# Designing a minibinder against an Acinetobacter DUF306 protein

The target is a DUF306 domain-containing protein from Acinetobacter, possibly a single domain of it: MLKHWIISTGLISCLTITGCAATTSAPTASVAKVTSSASSQSQQPTLLYQQHWVATEINGFQVESSEKTPQIQFDSSSKRFSGSDGCNQIMGSFNTTDDHLSFGQIASTKMMCPDANSLTATQYQQALAKVTSYRASSQLLVLFDQNGQTLIAFKKADT

The starting design is a 66-residue minibinder: QWEIVNLANMSPRERRRHRRRMIRIYIREIRRLIRKYLRTPPGSAEAERLLRRIIQLLMMMYNVLQ

This is the structural model for those sequences.
């Protein structure tokens, strides 16, 4: 018994600590690659329009990806958005200037859905109503409230 | 058939009614997930997923109470 305990303790404390200390100074370099997306502010409206967006987080909570998830797209010519809240189809108008974004009144279909979808849909529409700004890249869209807090995060739709 | 959604401009009474409805739905879904969790093999990947989801819904329901 004592021999097995000593071997396990020795492996954990000696080898894992040494490995972490030798090469972890590199994390600073990984962070440096994120800055290029922030410099493209004048191109954000173009990126917004070119993609179909699938929600991944609402108010800091991950969206369940197993079935219907909220999605949105923006039409630059009509200034209208369309998509799904995870339960119903929704559409409405939007306005954007630079990094500002606001949604007009939302029109929705009225279908009954499982409780999980109804909860997601309500959280999503409440979050849309609070949006005042956005940030877009080729892969990510993030919507913010007036205090700069993240309301909804989206990824680019596959295909 | 489309209708206008007015979540931003609810009266205080409408907001309380909406909050009560949301809490009932959270509780119903949490109970459904707990029942499923209790019949799922302990330590399985599915049991872990169910537990994470239950905890997430509890936190979301707490935020509705704010």

The binder's short N-terminal strand pairs with the target strand at Ile106 to Ser108. Its first helix lies against the target's helical surface from Asp115 to Gln126, and its second meets the loop carrying target Phe61 and Glu64.

All structures here are modelled, and all effects on binding are predicted from those models rather than measured. Each variant changes binder residues in the reference, the best design so far.

## The helices and the paired strand

In H18Q+M60Q, the changes replace His18, which hydrogen-bonds to target Gln126, and Met60, which rests against target Phe61 and Gln123. Binding is expected to increase, and this variant becomes the reference. Gln18 keeps the hydrogen bond, while Gln60 touches only Phe61. Binder Met22 shifts from target Leu119 toward Gln123. Neutral amides may suit this glutamine-rich surface, but neither change can be credited alone.

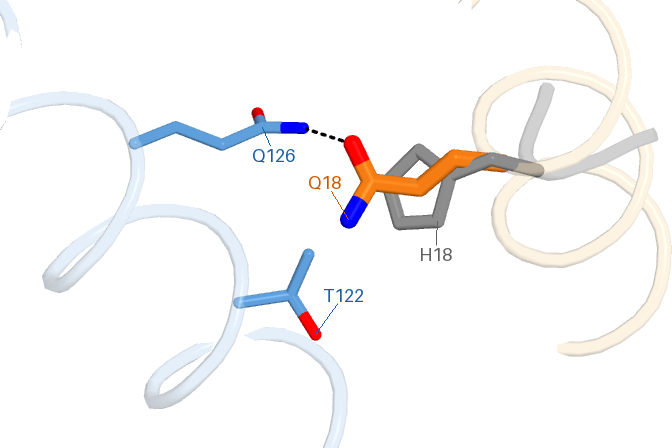
H18Q beside target Thr122 and Gln126, with the old side chain gray, the new one orange and target residues blue. The close-ups each come from a single predicted structure, whose polar contacts are dashed; the text follows the consensus of the predictions, so the two can differ.

I4H+Y26V alters Ile4, lying against target Gln105 and Ala107, and Tyr26, which contacts target Leu119 and hydrogen-bonds to Gln123. The predicted change in binding is a large decrease. His4 only grazes the target strand, Val26 has no hydroxyl to offer Gln123, and binder Gln18 loses its hydrogen bond. Binder Gln60 now bonds to Gln123, apparently too little compensation.

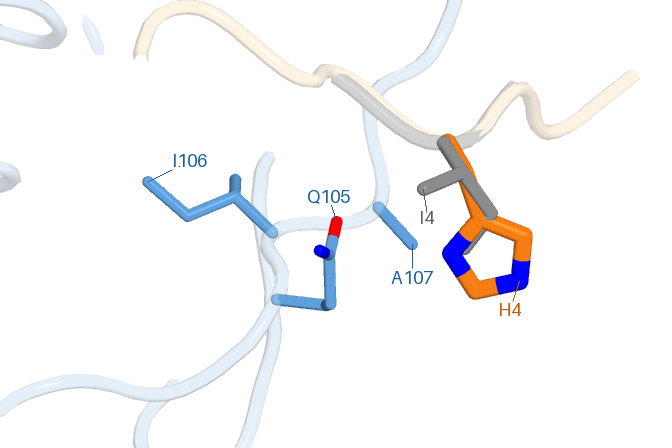
I4H beside target Gln105, Ile106 and Ala107.

E3Q+I25M replaces Glu3, which pairs its backbone with target Ser108 and forms a salt bridge with Lys110, and Ile25, which touches target Asp115 and Leu119. Predicted affinity improves, so both changes are carried forward. Gln3 keeps the backbone bond and still lies against Lys110, suggesting that the salt bridge is dispensable. Met25 retains its predecessor's partners. Binder Gln18 and Arg28 gain packing against target Thr122 and Asp115, respectively, so the first helix may sit more snugly.

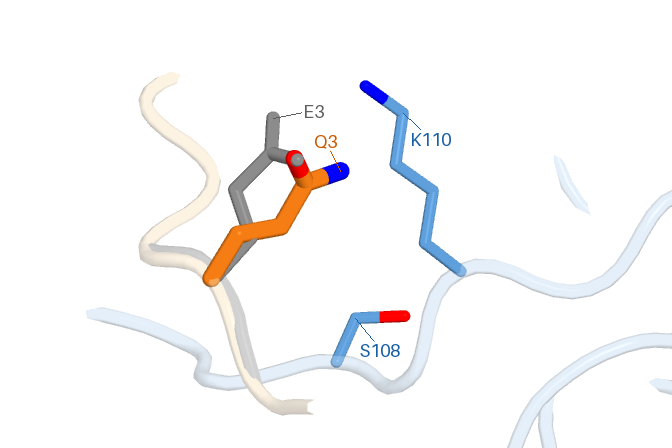
E3Q beside target Ser108 and Lys110.

Q18K+Q60M exchanges Gln18, engaged with target Thr122 and Gln126, and Gln60, resting on target Phe61. Modeling suggests that the binder loses affinity. Lys18 scarcely reaches either partner and makes no hydrogen bond, whereas Met60 still contacts Phe61. The missing bond is a plausible cause, although this variant also undoes the earlier change at position 60.

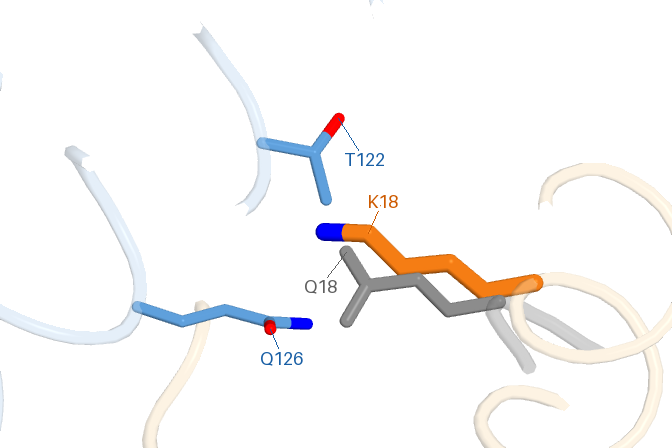
Q18K beside target Thr122 and Gln126.

## The N-terminal segment and its partners

V5T+N6D changes Val5, whose backbone bonds to target Ile106, and Asn6, which has no stable target contact. Binding is expected to stay level, and the reference stands. Thr5 preserves the backbone bond, as its similar branched shape would suggest. Asp6 adds packing and a hydrogen bond with target Gln105. Either this contact is worth little or the threonine offsets it.

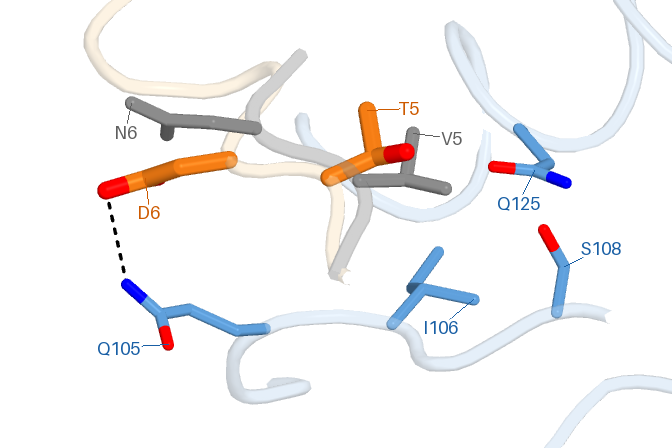
V5T and N6D with target Gln105, Ile106, Ser108 and Gln125.

W2H+Q60F replaces Trp2, spread across target Gln89 to Met91 and Ala107 to Thr109, and Gln60, beside target Phe61. The prediction is a steep fall in binding. No reliable bound arrangement emerges, so new contacts cannot be assigned. Histidine may be too small to cover the tryptophan's patch, and a rigid phenyl ring at position 60 may crowd its surroundings.

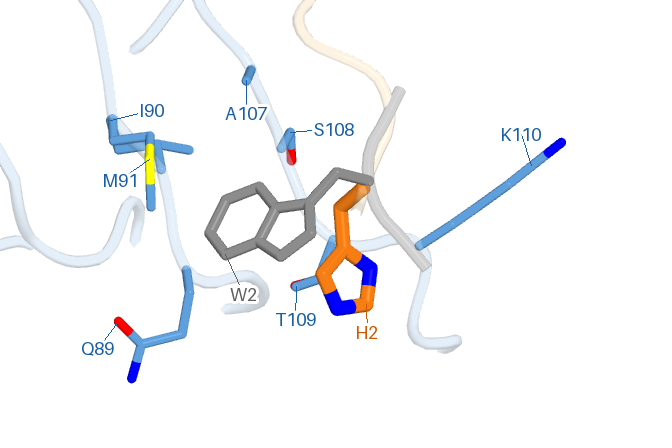
W2H, laid onto the reference pose, with target Gln89, Ile90, Met91 and Ala107 to Lys110.

Q3F+Y26H alters Gln3, next to target Ser108 and Lys110, and Tyr26, which meets target Leu119 and Gln123. Predicted affinity declines from the reference. Phe3 keeps the glutamine's contacts. His26 touches Leu119 but, like valine before it, fails to bond to Gln123, which again turns to binder Gln60. Both results suggest that tyrosine's reach and hydroxyl matter, though neither isolates it.

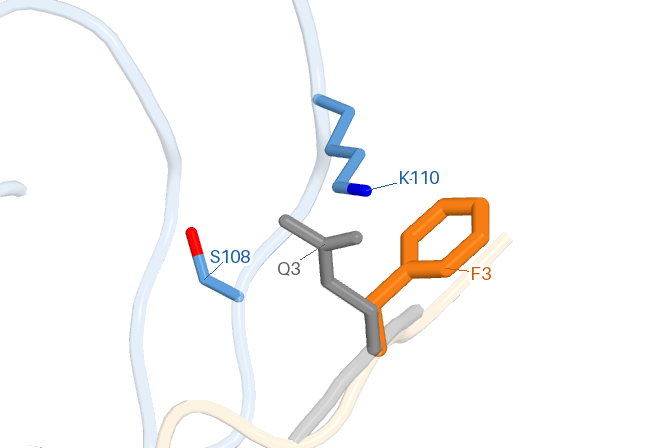
Q3F beside target Ser108 and Lys110.

## Around target Asp115 and Phe61

R28K+Q56Y replaces Arg28, which packs and forms a salt bridge with target Asp115, and Gln56, which lies against target Phe61. In the model, the binder loses much of its affinity. Its placement on the target becomes uncertain, leaving no contacts to interpret. Lysine preserves the charge, so the bulky tyrosine beside the target loop is the more suspect change.

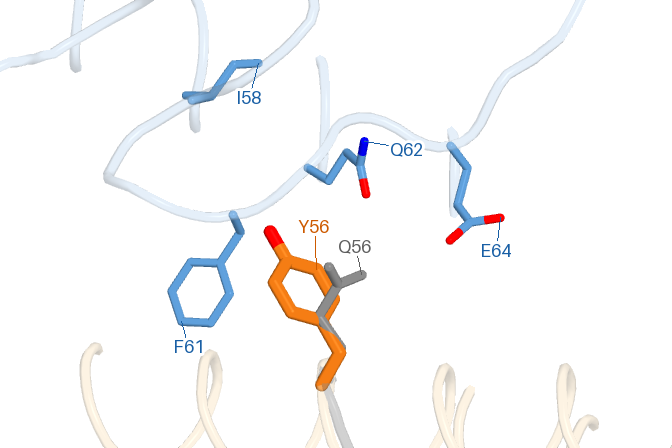
Q56Y, laid onto the reference pose, with target Ile58, Phe61, Gln62 and Glu64.

Q1D+R28K combines the same change opposite target Asp115 with one at Gln1, which only brushes target Ser108 to Lys110. Binding is expected to decrease. Asp1 remains peripheral, and Lys28 keeps the salt bridge but loses the packing, perhaps because it lacks arginine's broad, flat end group. Since this complex holds together, Tyr56 probably contributed to the previous, larger loss.

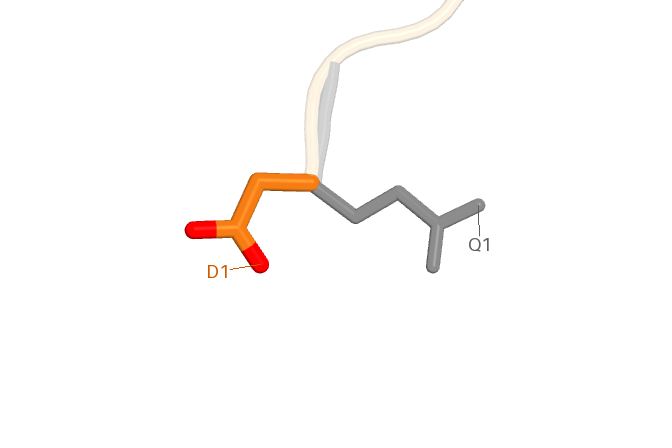
Q1D, with no target residue near enough to be drawn.

## The loop after the strand and the first helix

N6D+L7P changes Asn6, still without a steady partner, and Leu7, which lies against target Gln125 and Gln126. The predicted change in binding is an increase, making this the reference. Asp6 again bonds to target Gln105, while Pro7 settles against Gln125 and Ala129. Binder Gln3 gains packing on target Ser108, and Trp2 loses touch with target Ile90. Because N6D brought no predicted gain alongside V5T, proline may be the important addition, perhaps by stiffening the loop.

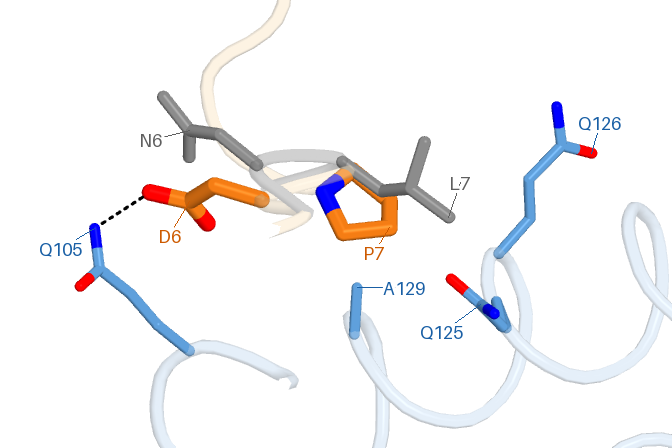
L7P and N6D with target Gln105, Gln125, Gln126 and Ala129.

M25Q+Y62H replaces Met25, now touching target Asp115, Ser118 and Leu119, and Tyr62, which makes no lasting target contact. Predicted affinity shows no real departure from the reference, and neither change is kept. Gln25 retains Asp115 and Leu119 and hydrogen-bonds to Ser118, while His62 stays unengaged. This partly polar patch seems to accept either flexible side chain at position 25.

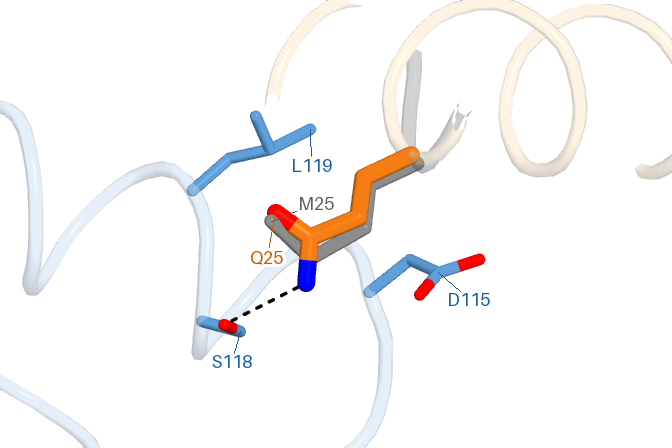
M25Q beside target Asp115, Ser118 and Leu119.

I4P+A8G alters Ile4, against target Gln105 and Ala107, and Ala8, at the fringe of target Ala129. Modeling suggests a large loss of affinity. Pro4 no longer reaches Ala107, and binder Asp6 lets go of Gln105. Proline lacks a backbone amide hydrogen and fits poorly in strands, so it may distort this one. Gly8 remains marginal but could loosen the following loop.

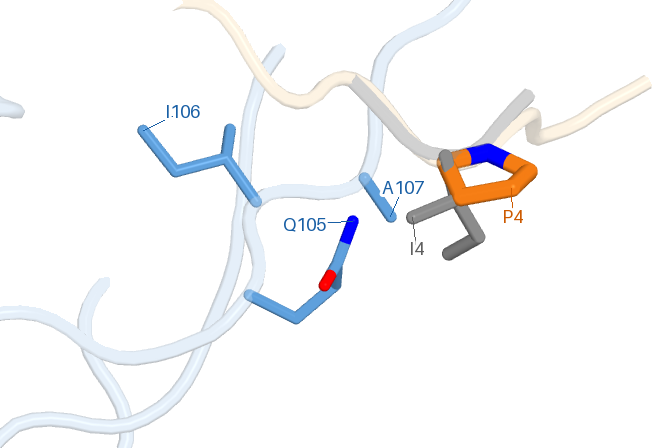
I4P beside target Gln105, Ile106 and Ala107.

D6E+E29D lengthens Asp6, bonded to target Gln105, and shortens Glu29, which touches target Ala116. Binding is expected to drop sharply. The model finds no dependable pose, so contacts cannot explain the result. Both charges are conserved, which points to geometry: glutamate may overshoot Gln105, or aspartate may destabilize the binder's helix.

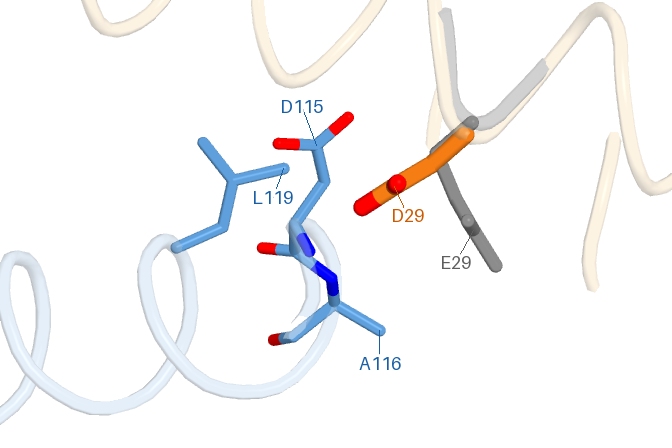
E29D, laid onto the reference pose, with target Asp115, Ala116 and Leu119.

## The second helix and the N-terminal loops

R49H+Q56V replaces Arg49, in a salt bridge with target Glu64, and Gln56, against target Phe61. The predicted change in binding is negligible, and the reference stays. His49 hydrogen-bonds to Glu64, and Val56 still contacts Phe61. Binder Arg53 also pairs with Glu64, which may make the salt bridge from position 49 expendable. Compact valine appears to fit where tyrosine may not.

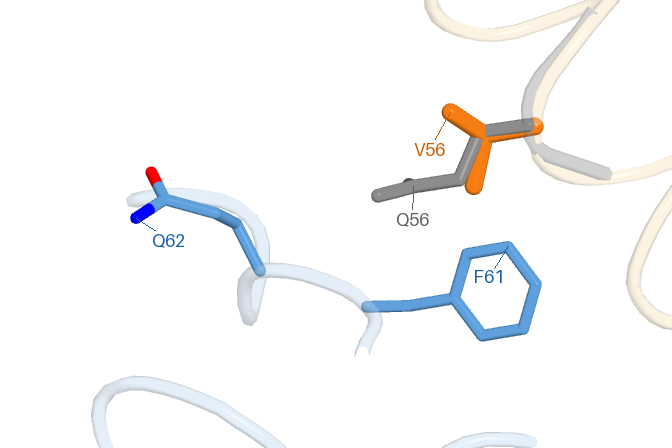
Q56V beside target Phe61 and Gln62.

W2I+Q18R exchanges Trp2, covering target Gln89, Met91 and Ala107 to Thr109, and Gln18, bonded to target Gln126. Predicted affinity falls below the reference. Ile2 reaches only Ser108 and Thr109. Arg18 lies against target Thr122 and Gln126 but, like lysine, makes no hydrogen bond. Either the smaller footprint or the missing bond could account for the decline.

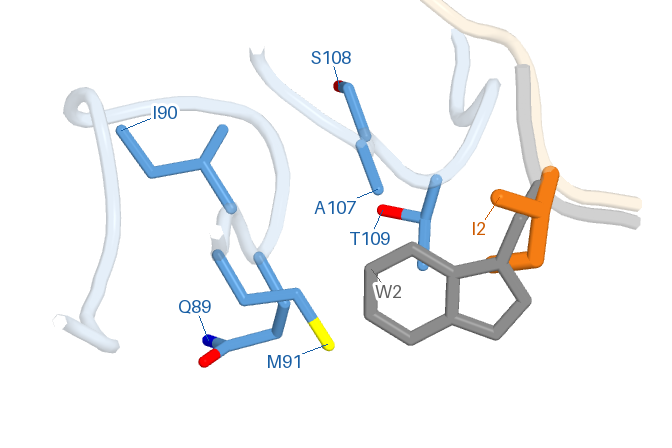
W2I with target Gln89, Ile90, Met91 and Ala107 to Thr109.

P7N+Q60S changes Pro7, resting on target Gln125 and Ala129, and Gln60, resting on target Phe61. In the model, the binder gives up much of its affinity. Asn7 holds no steady contact, and the short Ser60 hardly reaches Phe61. Binder Asp6 also releases target Gln105, consistent with proline helping to position its neighbour.

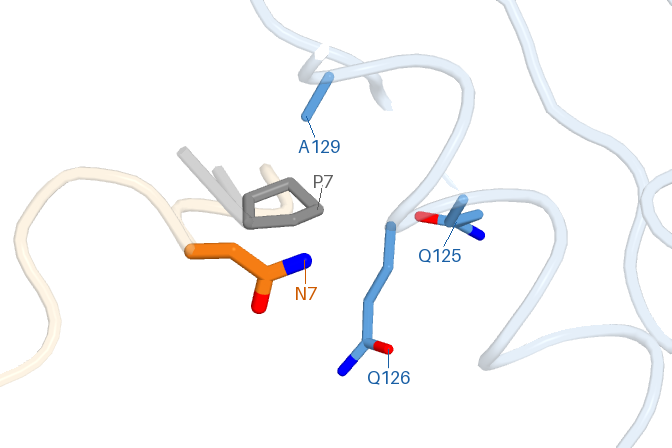
P7N with target Gln125, Gln126 and Ala129.

## The resulting complex

The best design is the N6D+L7P variant, carrying E3Q+N6D+L7P+H18Q+I25M+M60Q relative to the start. Its modelled interface is confident, and it is predicted to bind far better than the starting design.

Its sequence is: QWQIVDPANMSPRERRRQRRRMIRMYIREIRRLIRKYLRTPPGSAEAERLLRRIIQLLMQMYNVLQ

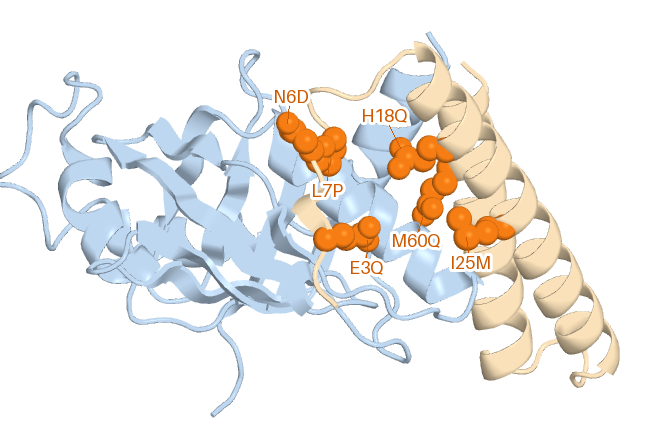
The whole final complex, with the target pale blue, the binder pale orange and side chains that differ from the start as orange spheres.

## What this target wants

Along the target strand, the predictions favor backbone pairing from binder positions 3 and 5, a broad aromatic tryptophan at 2, and a branched hydrophobic isoleucine at 4. Position 3 needs no negative charge. Aspartate at 6 and proline at 7 together link target Gln105 with the helix at Gln125 and Ala129.

Against the target's helical surface, they favor a neutral hydrogen-bonding glutamine at 18, methionine or glutamine at 25, tyrosine at 26 to reach Gln123, and arginine at 28 opposite Asp115. Binder Met22 adds packing but is not varied here. Near target Phe61, they favor glutamine or valine at 56 and glutamine at 60, while target Glu64 accepts arginine or histidine at 49.

The predictions argue against smaller residues at 2 or 26, histidine or proline at 4, asparagine at 7, long cations at 18, aromatic rings at 56 or 60, serine at 60, and altering the lengths of the acids at 6 and 29 together. Because every variant carries two changes, these preferences remain inferences, firmest where different variants agree.